Client: An arginine stands on a helix beside a hydrophobic patch of my target, an addiction module antitoxin from Cyanophyceae.

Target sequence: MVEIRFTEPFRKRIKKLAKRYRSIQKDIAPIIKQLQEGILIGEQITDIKATVFKVRAKNSDIPSGKSGGYRLIYQVISPTLILLLVIYAKSDQITISSTEIKRLIQETFNQ

Starting nanobody: QVQLVESGGGLVQPGRSLRLSCAASGYTVSLYTTAWYRQAPGKQRELVASISSTGRTNYADSVKGRFTISRDNGKNTVYLQMNSLKPEDTAVYYCNVDLFDYWGQGTQVTVSS

Co-folded model of the target and the binder:
């Protein structure tokens, strides 16, 4: 069983998203469950020294056929600990830079 | 749609016990932190206890040693065992999913002689 921690930047973003997208819990639940089981889903971000992944989740609150969904960025700290660093809706933000991800990692470390 | 339904409240004498239940639907209790809050009339809502996805628990100082939060993943239910109840525990008790700010409707606990 892997511990999943939701960092303060992640919590802040998901609370805002949850106000607009009422099904967000259902949409991200499969991802959280797989991570708790130790399944490292998504694509590794290779230009960052830390072990960081980007994963897509559907957004069931937007019409079918529209480009979108959520992106979650997570960091593997140990075999038993994963930090969720950030979530964004593709409709709000096209991508997130490696520089911003590195900054979020540093902020989480200082906390 | 997420629903959190609290039950188990009631009127009890000081020193007695109650067990509150928070039955969740549309939400899996083992994925997130679930918390119990309480609100007495004219007071701010306060955190009572929380349980994380891995089972780590936290308690307010005023209830430590008397209250126990627990979870049954098979029933998708979170419990609050309340022992040695005092009049100052009188409140409406709510369960909450911290990450998404989902709340139940609450259950009344009244401790009075």
């Amino acid at each position: 069983m892997v511990e999943i921690r939701f960092t303060e930047p992640f919590r802040k973003r998901i609370k805002k998203l949850a106000k607009r997208y009422r099904s967000i819990q259902k949409d991200i639940a499969p991802i959280i469950k797989q991570l708790q089981e130790g399944i490292l889903i998504g694509e590794q971000i290779t230009d960052i020294k830390a072990t960081v992944f980007k994963v897509r989740a559907k957004n069931s609150d937007i019409p079918s056929g529209k480009s979108g969904g959520y992106r979650l960025i997570y960091q593997v700290i140990s075999p038993t600990l994963i930090l969720l660093l950030v979530i964004y809706a593709k409709s709000d933000q096209i991508t997130i830079s490696s520089t911003e991800i590195k900054r979020l990692i540093q902020e989480t470390f200082n906390q | 749609q997420v629903q959190l339904v609290e039950s188990g409240g009631g009127l009890v004498q000081p020193g007695r016990s109650l067990r509150l239940s928070c039955a969740a639907s549309g939400y899996t209790v083992s994925l997130y932190t679930t918390a119990w809050y309480r609100q007495a009339p004219g007071k701010q809502r306060e955190l009572v206890a929380s349980i994380s996805s891995t089972g780590r628990t936290n308690y307010a100082d005023s209830v430590k040693g008397r209250f126990t939060i627990s979870r049954d993943n098979g029933k998708n239910t979170v419990y609050l065992q309340m022992n040695s109840l005092k009049p100052e525990d009188t409140a409406v008790y709510y369960c909450n999913v911290d990450l998404f700010d989902y709340w139940g409707q609450g259950t009344q606990v009244t401790v009075s002689s």

Consultant: That arginine is R11, with numbering sequential along each chain. All structures and outcomes here are computational predictions, and none has been measured by experiment. Each step makes one nanobody substitution in the baseline, the best design so far.

Client: What does D98→N in CDR3 do?

Consultant: It ranks far lower. D98 forms a salt bridge with target R11, while the variant has no reliable pose. Asparagine is similar in size but neutral, so the charge probably matters.

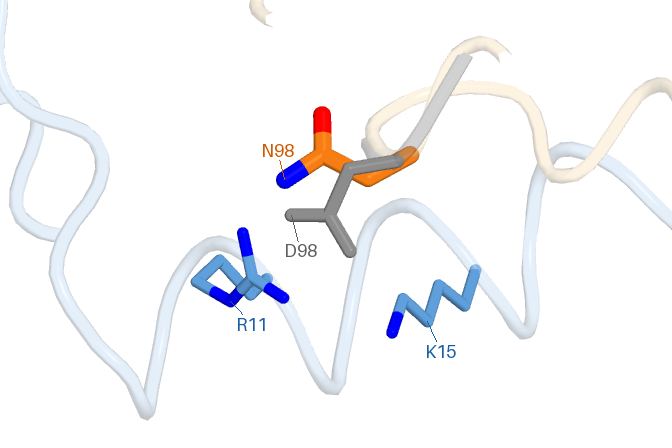
D98→N overlaid on the earlier pose, with the old side chain gray, the new one orange and target R11 and K15 blue. Dashes in these pictures mark polar contacts in a single prediction; a bond that most other predictions lack is treated as absent in the text.

Client: And L31→F, in CDR1?

Consultant: That scores below the baseline. Both side chains lie against target A29, I32 and K33, so the contacts don't explain the drop. The ring may fit this helix face less comfortably.

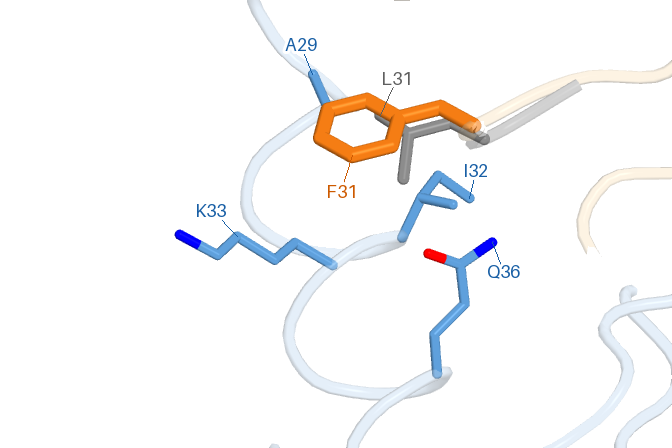
L31→F with target A29, I32 and K33.

Client: How does F100→T fare in CDR3?

Consultant: The modelled interaction gets much weaker. F100 covers target I14, I24, Q25 and I28, a mostly hydrophobic surface that small, polar threonine probably cannot fill. No convincing complex emerges.

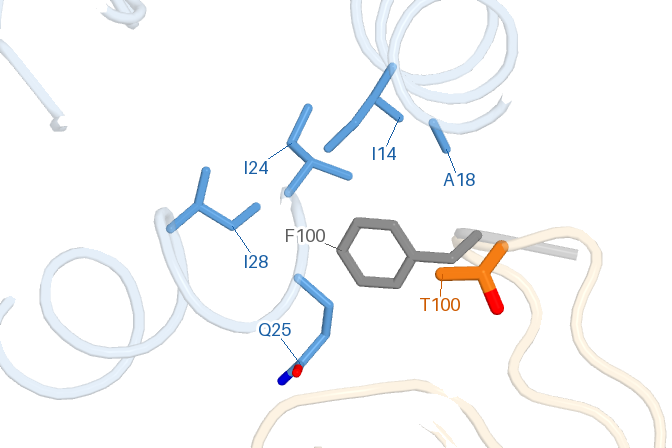
F100→T overlaid on the earlier pose, with target I14, I24, Q25 and I28.

Client: What about Y32→L in CDR1?

Consultant: It scores about level, so tyrosine stays. Leucine still touches target F6 but gives up the packing and hydrogen bond with Q25, and binder L31 loses target K33. Those contacts appear dispensable here.

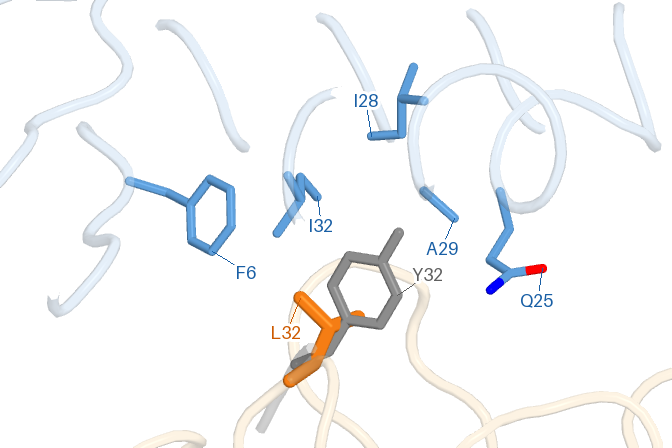
Y32→L with target F6 and Q25.

Client: And S30→R in the same loop?

Consultant: It is far inferior by the score. Serine only grazes target Q36, and with arginine the pose becomes uncertain. A long cation may be unwelcome near target K33.

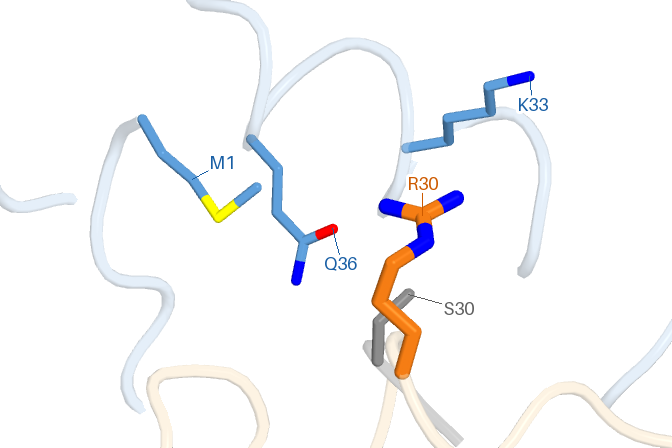
S30→R with target M1, K33 and Q36.

Client: What happens with F100→H?

Consultant: The design ranks much lower and has no trustworthy pose. Histidine keeps a ring, but a smaller, more polar one, which presumably makes a poor partner for target I14, I24 and I28.

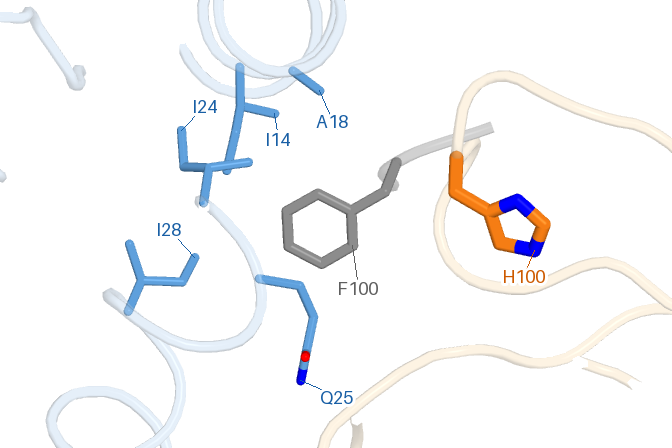
F100→H overlaid on the earlier pose, with target I14, I24 and I28.

Client: And Y102→H, at the end of CDR3?

Consultant: The modelled interaction gets weaker. Tyrosine rests against target Q25, whereas histidine holds no consistent contact, perhaps for lack of reach.

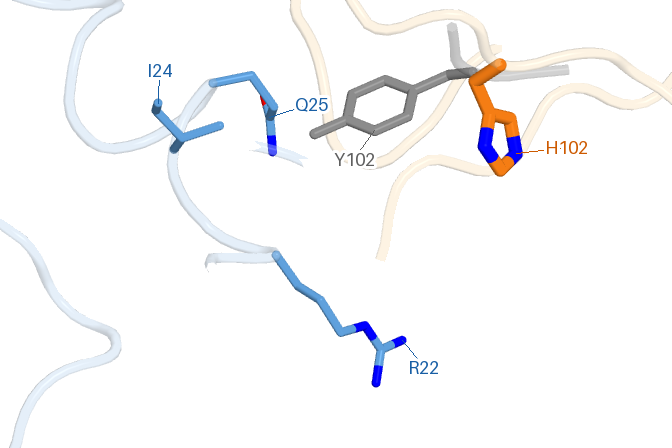
Y102→H with target R22, I24 and Q25.

Client: What does S53→G do in CDR2?

Consultant: It ranks higher and becomes the baseline. Serine brushes target I4 and Q36, glycine only Q36. Binder Y32 shifts from target F6 to I28, and binder R56 replaces T54 in packing against target E3. Removing the side chain may let the loops settle differently.

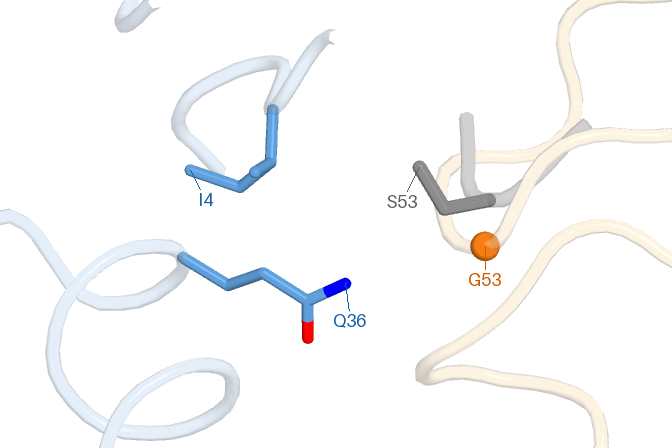
S53→G with target I4 and Q36.

Client: Then G53→H?

Consultant: This scores below glycine, despite added contacts. Histidine meets target E3, I4 and Q36, hydrogen bonding to Q36 and the I4 backbone, and binder D98 gains a salt bridge to target K15. However, binder S30 loses its backbone hydrogen bond to Q36, and Y32 leaves target I28. The rearrangement may cost more than it returns.

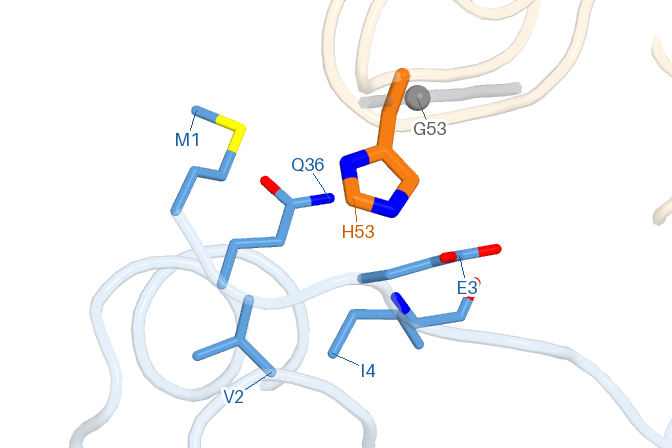
G53→H with target E3, I4 and Q36.

Client: And G53→E?

Consultant: It ranks far lower, with no dependable pose. Where glycine just skims target Q36, glutamate would add bulk and a negative charge near target E3, and either could be the trouble.

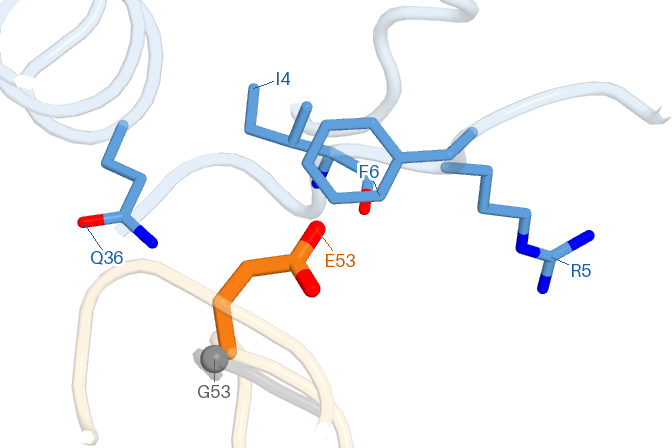
G53→E overlaid on the earlier pose, with target I4, R5, F6 and Q36.

Client: How about L99→R in CDR3?

Consultant: The modelled interaction gets far weaker. Leucine nestles against target F6, R11 and I14, while the arginine variant cannot be placed with confidence. It would likely bury a positive charge in a greasy spot beside R11.

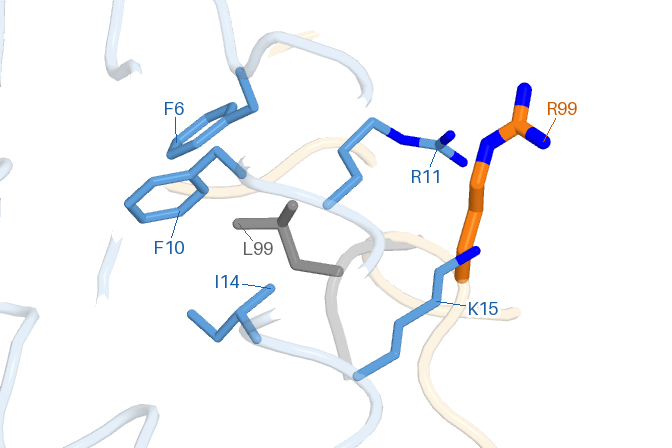
L99→R overlaid on the earlier pose, with target F6, R11 and I14.

Client: What does S30→R do now that G53 is in place?

Consultant: It scores far below the baseline again. The backbone hydrogen bond to target Q36 survives, and binder T54 even gains target M1, so the contacts leave the loss unexplained.

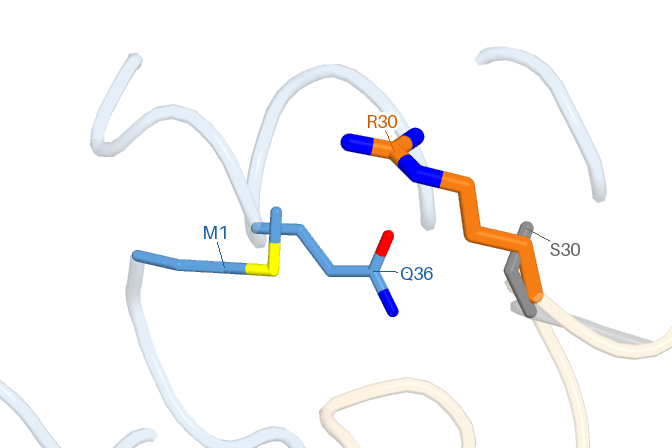
S30→R with target M1 and Q36.

Client: And L99→P?

Consultant: Proline is superior by the score and is carried forward. It keeps target F6 and I14 and trades R11 for F10. Binder Y32 regains F6 and D98 now packs against R11, though R56 stops packing against target E3. The compact ring may suit this aromatic patch while stiffening CDR3.

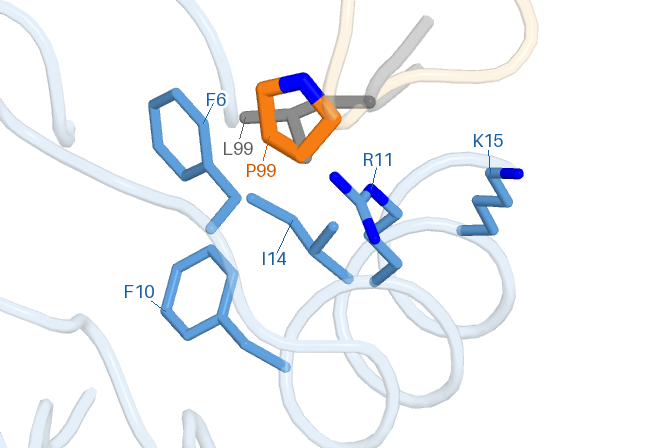
L99→P with target F6, F10, R11 and I14.

Client: What about P99→F?

Consultant: That ranks much lower. Phenylalanine retains target F6 and I14 but reaches I28 instead of F10. Being hydrophobic is apparently not enough, and this ring may be too large.

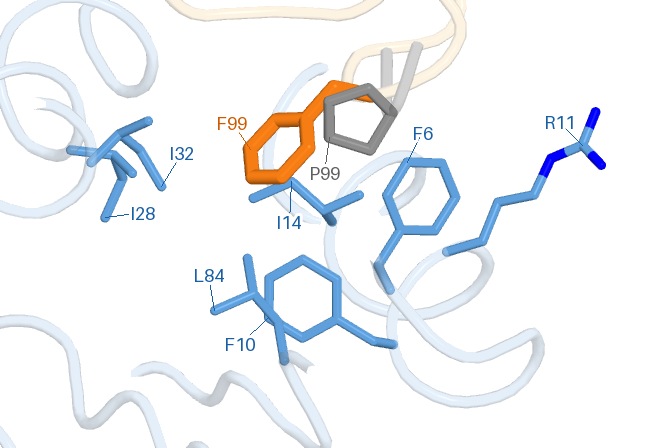
P99→F with target F6, F10, I14 and I28.

Client: And P99→I?

Consultant: It is inferior by the score. Isoleucine touches target F6, R11 and I14, as leucine does, and misses F10. Among other shifts, binder D98 stops packing against R11. This supports the idea that proline's shape matters.

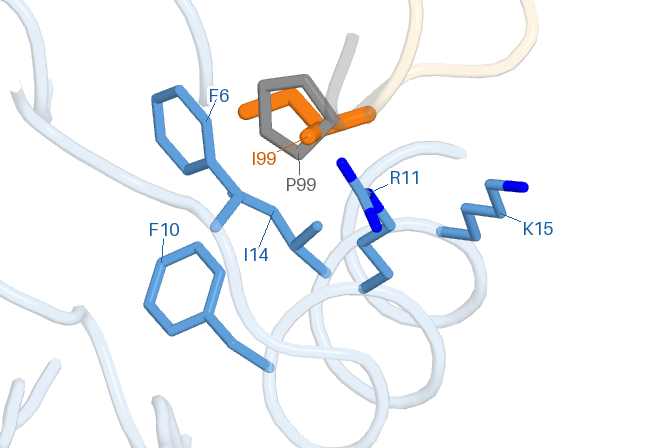
P99→I with target F6, F10, R11 and I14.

Client: Back in CDR1, what does L31→I do?

Consultant: The modelled interaction gets stronger, making this the new baseline. Leucine here touches target A29 and K33; isoleucine adds I32 and a backbone hydrogen bond to Q36. Binder T54, R56 and F100 gain contacts with target Q36, E3 and A18 respectively, while Y27 loses target Q25. Branching nearer the backbone may seat the loop more snugly on the helix.

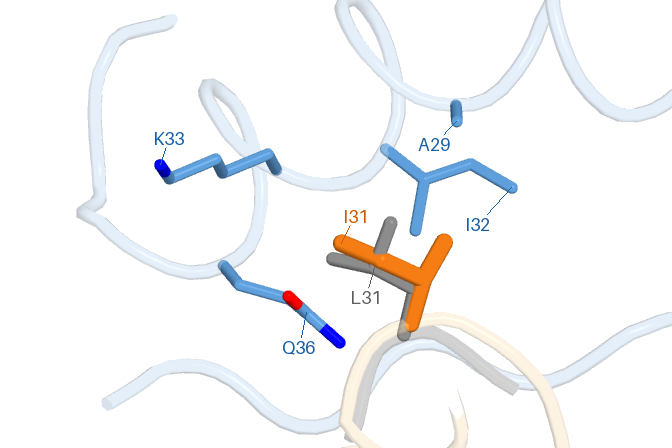
L31→I with target A29, I32, K33 and Q36.

Client: And I31→K?

Consultant: It scores far below isoleucine. Lysine loses target A29, I32 and the hydrogen bond to Q36, keeping only K33. Giving up hydrophobic packing to sit beside a like charge is a plausible cause.

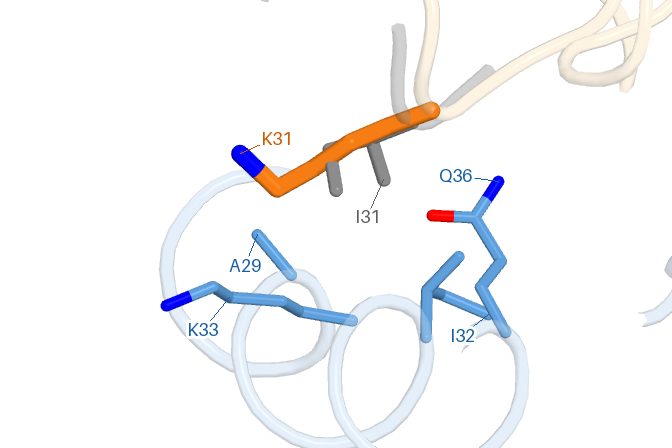
I31→K with target A29, I32, K33 and Q36.

Client: How does F100→Y compare?

Consultant: The ranking is essentially unchanged, and phenylalanine remains. Both rings contact target I14, A18, I24 and Q25, so the hydroxyl seems tolerated without adding anything.

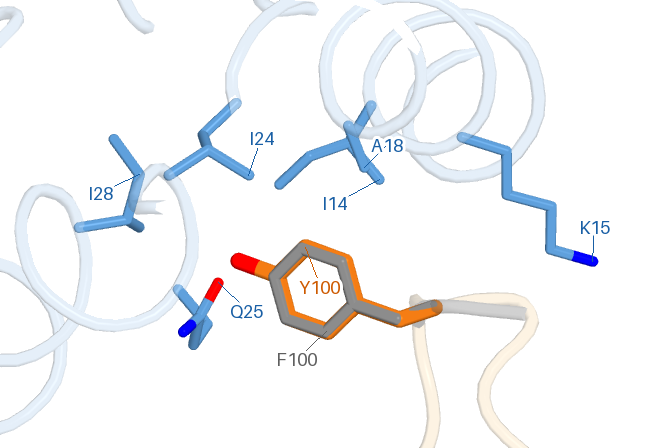
F100→Y with target I14, A18, I24 and Q25.

Client: And D98→E?

Consultant: It scores about the same, so aspartate stays. Glutamate preserves the salt bridge to target R11. Binder D101 gains salt bridges to R11 and K15, while F100 loses target A18. Set beside the asparagine result, this suggests charge matters more than length.

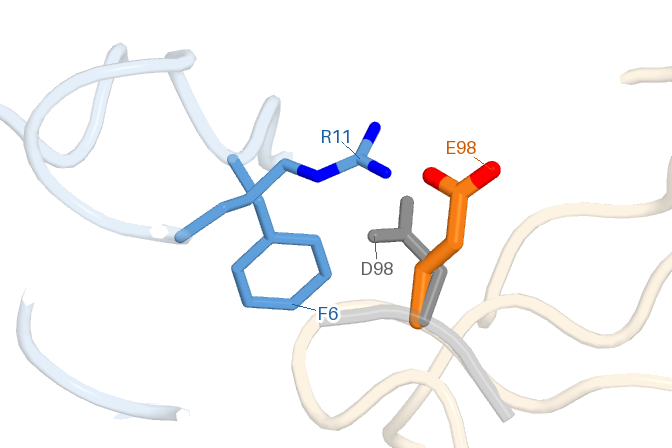
D98→E with target F6 and R11.

Client: Which design comes out best overall?

Consultant: The one combining L31→I, S53→G and L99→P. It ranks far higher than the start, and its interface is predicted with confidence.

Final nanobody: QVQLVESGGGLVQPGRSLRLSCAASGYTVSIYTTAWYRQAPGKQRELVASISGTGRTNYADSVKGRFTISRDNGKNTVYLQMNSLKPEDTAVYYCNVDPFDYWGQGTQVTVSS

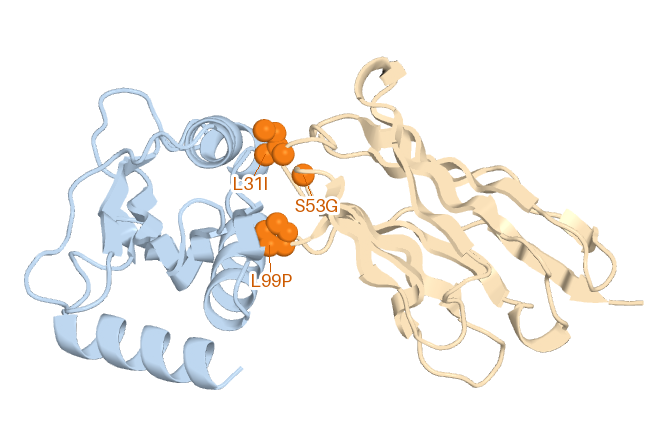
The final complex, with the target pale blue, the nanobody pale orange and the side chains that differ from the start as orange spheres.

Client: So what does this target want from a binder?

Consultant: The predictions favor a hydrophobic centre with an acid beside it. In CDR3, that means aspartate or glutamate at 98 facing target R11, proline at 99 against target F6, F10 and I14, and phenylalanine or tyrosine at 100 over target I14, A18, I24 and Q25. In CDR1, they favor isoleucine at 31 along target A29, I32 and K33, with the backbone at 30 and 31 hydrogen bonding to Q36. Glycine does best of the residues tried at 53, tyrosine beats histidine at 102, and 32 accepts tyrosine or leucine.

They disfavor losing the charge at 98, smaller polar residues at 100, phenylalanine at 31 or 99, histidine or glutamate at 53, and the positive charges tried at 30, 31 and 99. Extra contacts alone do not guarantee a stronger predicted interaction.